# Designing an antibody Fv against tRNA selenocysteine 1-associated protein 1

Target sequence (residues unprefixed): MAASLWMGDLEPYMDENFISRAFATMGETVMSVKIIRNRLTGIPAGYCFVEFADLATAEKCLHKINGKPLPGATPLLSLQLPHLGS

Starting Fv (heavy chain H:, light chain L:, each numbered sequentially): VH: EVQLVESGGGLVQPGRSLRLSCTASGFTLSDHSMSWVRQAPGKGLEWVAEIKEEANDYHTEYAESVKGRFTISRDDSKSIVYLQMNSLRTEDTALYYCTRMKPSMGIIIRISDRYKPVWGKGTTVTVSS VL: DIQMTQSPSSVSASVGDRVTITCRASQSIGISLNWYQQKPGKAPKLLIYAASFLESGVPSRFSGSGSGTDFTLTISSLQPEDFASYFCQQSFNTPYTFGGGTKVEME

Folding the sequences together gives this model.
Amino acid sequence: MAASLWMGDLEPYMDENFISRAFATMGETVMSVKIIRNRLTGIPAGYCFVEFADLATAEKCLHKINGKPLPGATPLLSLQLPHLGS
Amino acid sequence: EVQLVESGGGLVQPGRSLRLSCTASGFTLSDHSMSWVRQAPGKGLEWVAEIKEEANDYHTEYAESVKGRFTISRDDSKSIVYLQMNSLRTEDTALYYCTRMKPSMGIIIRISDRYKPVWGKGTTVTVSS
Amino acid sequence: DIQMTQSPSSVSASVGDRVTITCRASQSIGISLNWYQQKPGKAPKLLIYAASFLESGVPSRFSGSGSGTDFTLTISSLQPEDFASYFCQQSFNTPYTFGGGTKVEME
């Protein structure tokens, strides 16, 4: 009955604890978070898997958050690309 | 812009080999799993193979119909995905698409161009005596 | 392997009609189901992912529903550009199998 969701477009500061707290802020308890990392560098690949106790909880979370910022996420203002990369 | 361009198709006799190439541009190939999907003339779509990115150990999966004969591989430094097709059969005749599919496994997908699916135009493989 | 049974294999319809296409999985796949549109000579285009979520840029007349084994794609009011073939695909486990397709053609 456990179900997992894939969650992409993660920022480096979004570690396992950040993600667990984001779901808890929405009233949802996750069983685990596995952030996928580059094997050689340890740098996060930008996505994770979030495990829930059952499918109903995973589907509820999907409908709440898909396509929306995580609770507690900061805007990417430092990546205003035309002027920050020069 | 994001593009996938396949090449290497052609007419070959049964039992021979071909290698297909898929050149990616407009995105960082090393961040993504990549797949091959084929479509026989007048038929539906058939998933053929997938190769994960380095973060997932380049893990590969194959359709049973091609396992042992086809090998998917990638060269991220050149932004190319390959499909080595050995021991070709007439039933391998198809248009072969390279694709970056949406991530699977019961997914939350954040809306961004990074995870938008991408398909090439395909390359035709004809296996005939 | 998970078999995907799609029906009907073809539909004759007119502009403005409501069109319903079904897809059945041989085992539960949760909501891990995609719907694609394919026009002749073109690559497939994703319409719906995770059974019910509309891909960016897809018109709202397309909708998807279902979970477990039974899934439906609905076109609420068929437009001229919607005459095409439609495929479901399960994204639950490899091999990520497709349904056999449904051709929607003009009456």

Every structure and outcome here reflects a computed view of the interface, not a laboratory measurement.

## Variant 1

Q: How does H:I109Q + L:S52E bind compared with the starting design, our incumbent?

A: It is predicted to bind more weakly. The mutations make CDR-H3 more polar and add a negative charge to CDR-L2. Neither design docks reliably, so contacts cannot explain the loss.

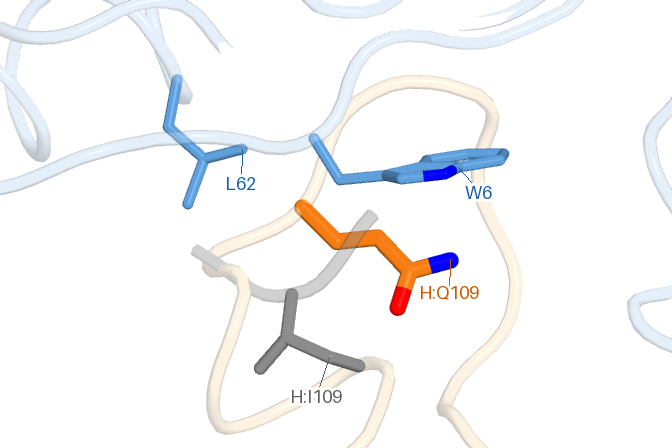
H:I109Q near W6 and L62, with the old binder overlaid on the new pose (old side chain gray, new orange, target residues blue). In every panel, a dashed line is a polar contact in that particular model; the text follows the consensus of the predictions, so the two can differ.

## Variant 2

Q: Should H:S104V + L:I31K bind worse than the incumbent?

A: Yes, the prediction is worse. Valine replaces a small polar residue in CDR-H3, and lysine brings a positive charge to CDR-L1. The binder's placement remains too uncertain to suggest a cause.

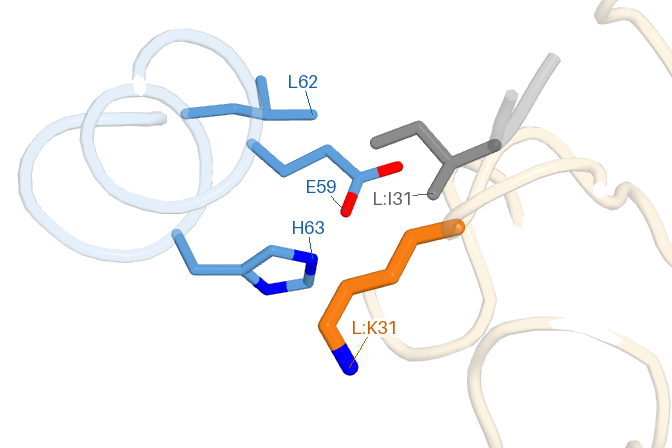
L:I31K with target residues E59, L62 and H63.

## Variant 3

Q: In which direction does H:G106L + L:F53Y push binding?

A: Downward, as modelled. A flexible CDR-H3 glycine becomes a bulky leucine, and a CDR-L2 ring gains a hydroxyl. With no dependable pose and both changes made together, neither can be blamed.

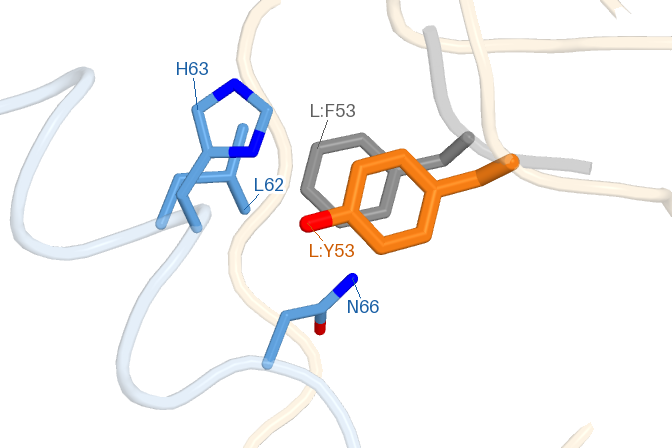
L:F53Y with target residues L62, H63 and N66.

## Variant 4

Q: Does H:I111G cost anything in binding?

A: Yes, predicted binding falls. Glycine removes a branched side chain from CDR-H3 and loosens the backbone, but no trustworthy pose emerges.

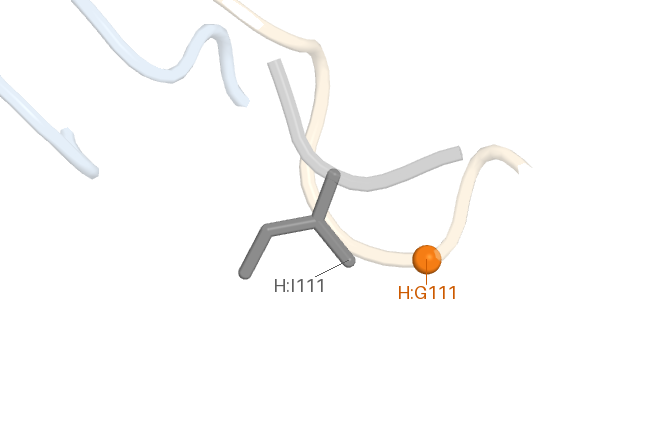
H:I111G, with the old binder overlaid on the new pose and no target residue close enough to draw.

## Variant 5

Q: If H:P103F were the only difference from the incumbent, would binding remain the same?

A: No, it would be expected to decrease. CDR-H3 trades a backbone-restraining proline for a large aromatic residue. There are no reliable contacts to interpret.

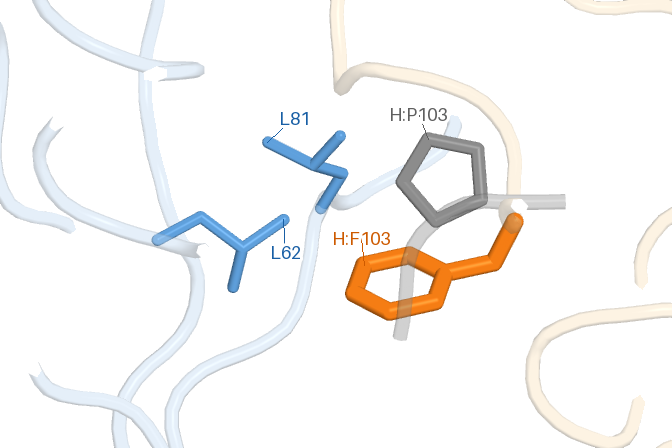
H:P103F near L62 and L81, with the old binder overlaid on the new pose.

## Variant 6

Q: How does H:I111G + L:F53Y compare with the incumbent?

A: Its computed binding is weaker. Pairing the CDR-H3 glycine with the CDR-L2 tyrosine leaves the binding mode unresolved.

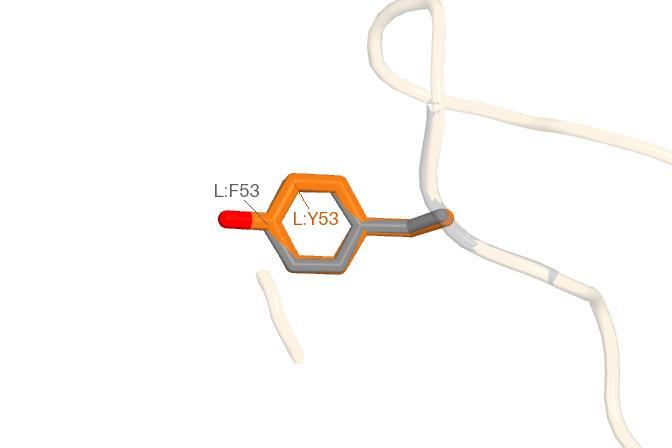
L:F53Y, with the old binder overlaid on the new pose and no target residue within drawing range.

## Variant 7

Q: Should we expect H:I108F to bind worse than the incumbent?

A: Yes, it is predicted to bind worse. An aromatic ring replaces an aliphatic side chain in CDR-H3 without settling the pose. The starting design is still the incumbent.

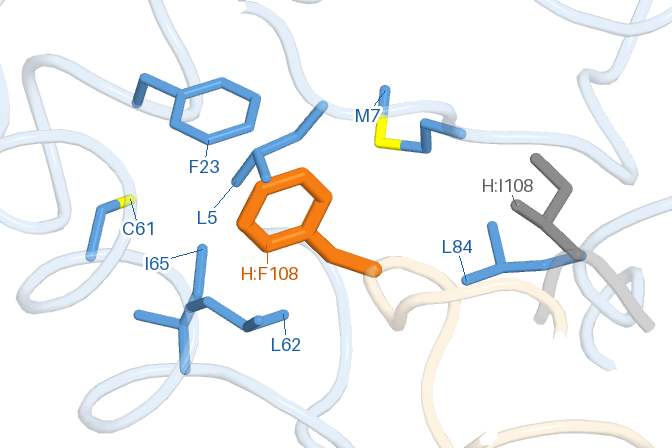
H:I108F near L5, M7, F23, L62 and I65, with the old binder overlaid on the new pose.

## Variant 8

Q: Which way does H:N56L + H:I108L move binding?

A: Upward in the prediction, and this variant becomes the incumbent. A credible pose now appears. In CDR-H2, H:L56 rests against I36 and Y47, a largely hydrophobic patch that plausibly suits leucine better than asparagine. In CDR-H3, H:L108 lies against W6, while its backbone hydrogen-bonds to N66 and to the backbone of G67.

Leucine branches farther from the backbone than isoleucine, which may ease that close approach. The gain cannot be assigned to either mutation alone.

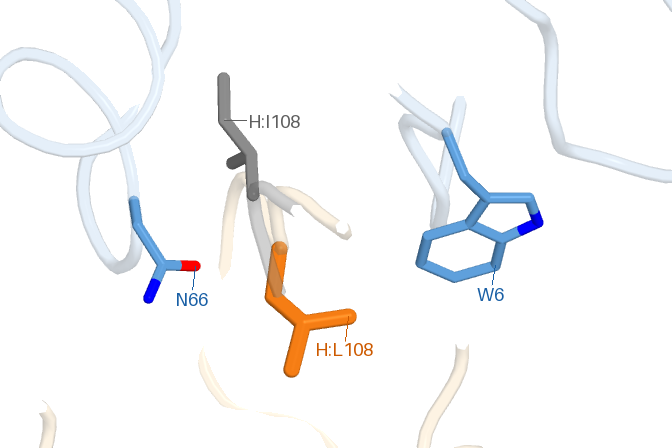
H:I108L near W6 and N66, with the old binder overlaid on the new pose.

## Variant 9

Q: Does H:I111G cost the new incumbent any binding?

A: No, it brings a large predicted gain and is carried forward. H:I111 has no consistent target contact, whereas the H:G111 backbone hydrogen-bonds to D9 in a target loop.

Other contacts rearrange: H:I107 trades L5 for N66, H:L108 meets G8 as H:Y115 leaves it, and H:E54 shifts its hydrogen bond from N38 to the R39 backbone. Glycine probably lets CDR-H3 adopt a better-fitting shape. The same mutation loses in variants 4 and 6, so its benefit seems to depend on one or both new leucines.

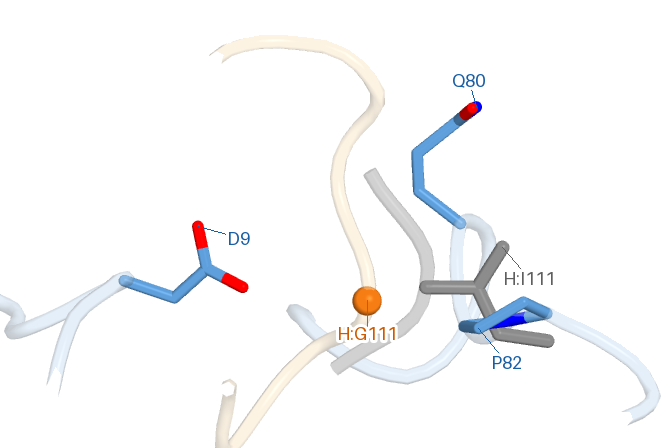
H:I111G with target residues D9, Q80 and P82.

## Variant 10

Q: With H:L108I as the only change, would binding stay the same?

A: No, modelled binding decreases, so leucine stays. Isoleucine keeps the D9 contact and the hydrogen bond to N66, but loses W6, G8 and the backbone bond with G67. H:I107 regains L5, and H:R110 rearranges its bonding to D9, adding a salt bridge, yet these do not compensate.

This reversal isolates H:L108. Since the two residues are isomers, shape appears to matter beyond hydrophobicity alone.

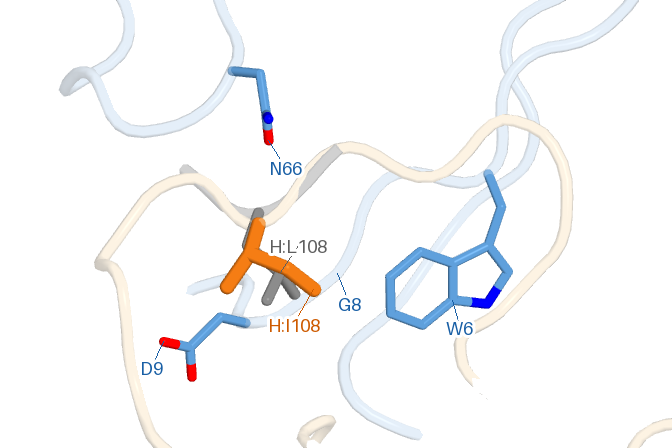
H:L108I with target residues W6, G8, D9 and N66.

## Variant 11

Q: How does H:I109W + H:Y115F bind relative to the incumbent?

A: Far more weakly, by prediction. H:I109 nestles among M7, D9, L10, M14 and L70 and pairs its backbone with G8. Tryptophan reaches P69 and A73 and hydrogen-bonds to the D9 backbone, but gives up M7, L10 and the G8 pairing.

Also in CDR-H3, H:F115 keeps tyrosine's W6 contact and adds G8 and Y47. Elsewhere, H:M105 gains E59 and H:E54 loses its bond to R39. The bulky indole may pry the loop off the target strand, though the two mutations' effects cannot be separated.

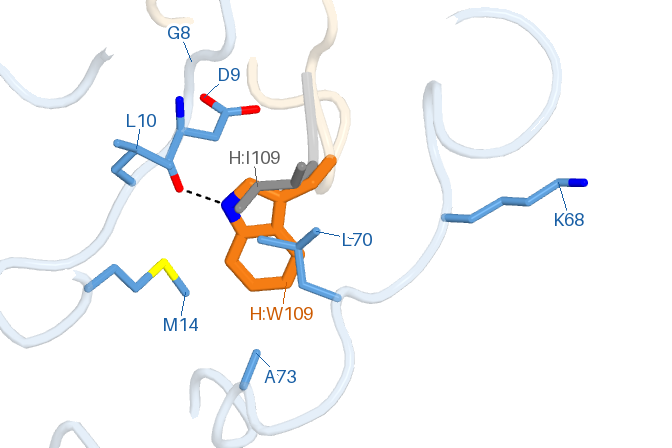
H:I109W among target residues including G8, D9, M14, L70 and A73.

## Variant 12

Q: Should H:I107R + H:G111P bind worse than the incumbent?

A: Yes, far worse in the prediction, and the pose becomes unreliable. In the incumbent, H:I107 pairs its backbone with W6 and G8 and touches M7, L62, I65 and N66, while H:G111 bonds to D9. Arginine brings charge to a mostly hydrophobic site, and proline stiffens the backbone where glycine helps. Either could disrupt the fit.

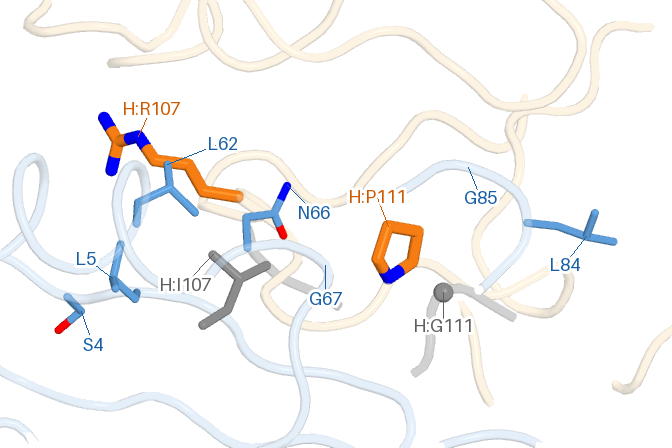
H:I107R + H:G111P with target residues including S4, L5, L62, N66 and G67.

## Variant 13

Q: In which direction does H:D57E push binding?

A: Neither way: computed binding is about the same, and the incumbent stays. In CDR-H2, H:D57 forms a salt bridge with R39. The longer glutamate still touches R39 but loses the bridge, while the H:E54 backbone gains a hydrogen bond to R39. These changes may offset each other.

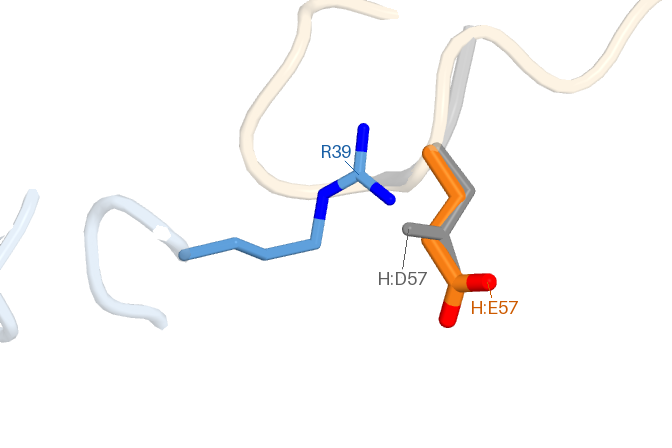
H:D57E with target residue R39.

## Variant 14

Q: Does H:G106V carry a cost in binding?

A: No, predicted binding roughly holds, and the incumbent keeps its glycine. H:G106 only grazes W6, L62 and N66. Valine sits against W6 and H:I107 gains L5, but H:L108 loses W6, suggesting that one contact with the tryptophan simply replaces another.

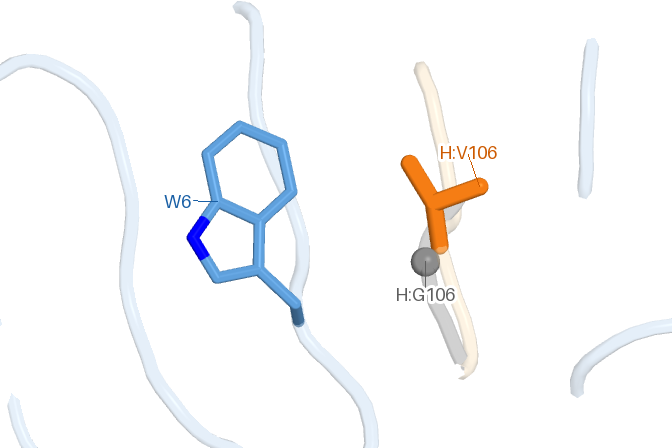
H:G106V with target residue W6.

## Variant 15

Q: If H:S104V + L:I31K were the only difference from the present incumbent, would binding remain the same?

A: No, it is predicted to increase, and both mutations are kept. H:V104, like the serine, only brushes W6. L:K31 preserves isoleucine's packing and backbone hydrogen bond with E59, and touches H63 instead of L62 on the target helix. H:M105 gains E59, while L:A50 loses L62.

Lysine may complement the acidic E59, although no salt bridge appears and neither mutation is tested alone. The same pair loses in variant 2, so it probably needs an established pose to help.

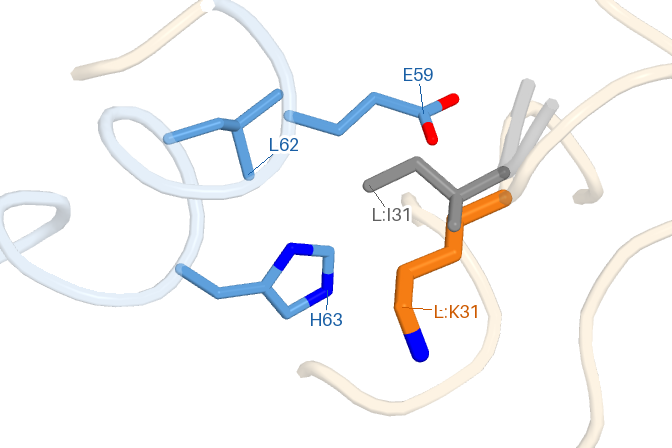
L:I31K with target residues E59, L62 and H63.

## Variant 16

Q: How does H:G106M + H:I109S bind compared with the incumbent?

A: It is modelled to bind far more weakly and is not kept. Serine retains the G8 backbone pairing and contact with M14 and L70, and adds hydrogen bonds to the G8 and D9 backbones, but loses isoleucine's packing against M7 and D9. H:M106 leans on W6, which glycine only skims, and H:L108 again loses that contact. H:M105 also leaves E59, and the H:R110 backbone loses its bond to D9.

Since H:G106V is tolerated, lost hydrophobic bulk at H:I109 is a reasonable suspect, but the longer methionine may contribute.

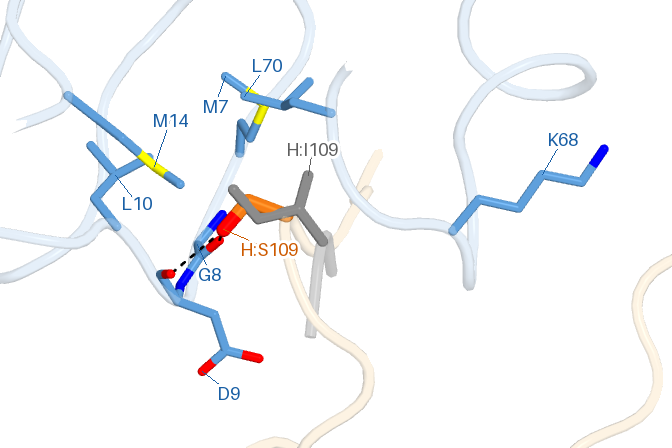
H:I109S among target residues including M7, G8, D9, M14 and L70.

## What the target wants from a binder

The best design is variant 15, carrying H:N56L + H:S104V + H:I108L + H:I111G + L:I31K. It is predicted to bind far better than the start, with a confidently modelled interface.

Final sequence: VH: EVQLVESGGGLVQPGRSLRLSCTASGFTLSDHSMSWVRQAPGKGLEWVAEIKEEALDYHTEYAESVKGRFTISRDDSKSIVYLQMNSLRTEDTALYYCTRMKPVMGILIRGSDRYKPVWGKGTTVTVSS VL: DIQMTQSPSSVSASVGDRVTITCRASQSIGKSLNWYQQKPGKAPKLLIYAASFLESGVPSRFSGSGSGTDFTLTISSLQPEDFASYFCQQSFNTPYTFGGGTKVEME

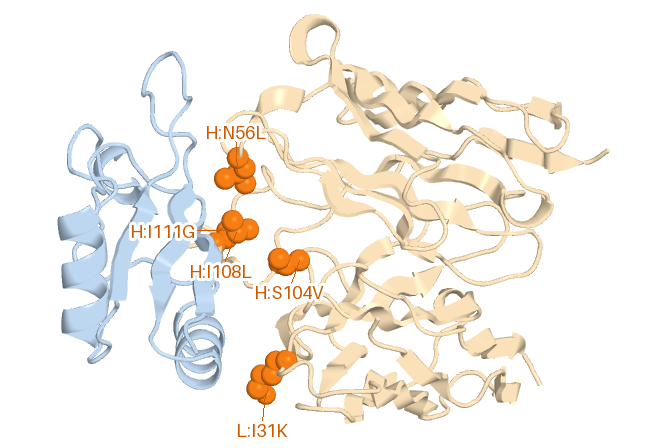
The final complex, with the target pale blue, the binder pale orange and side chains that differ from the start as orange spheres.

The predictions favor a CDR-H3 that runs along the target strand, with H:M105, H:I107 and H:I109 pairing backbone to backbone across W6 and G8. Medium-sized hydrophobic side chains suit this stretch. H:M105 and H:I107 reach both the strand and the helix around L62, H:I109 meets M7, M14 and L70, and H:L108 covers W6 and G8 better than isoleucine does. Beyond it, flexible and polar residues face the acidic loop: H:G111 and H:S112 hydrogen-bond to D9, and H:R110 forms a salt bridge with E11.

On one flank, the favored design places hydrophobic H:L56 against I36 and F49, H:E53 at Y47 and acidic H:D57 beside R39, where glutamate does about as well. On the other, L:K31 meets E59 and H63, while aromatic L:F53 and L:F92 rest on the helix.

The predictions argue against isoleucine in place of H:L108. Less directly, through paired mutations, they discourage charge at H:I107, proline at H:G111, and very bulky or small polar replacements for H:I109. Extra contact with W6 offers no clear gain. A mutation that fails before the pose is established can be worth testing again afterward.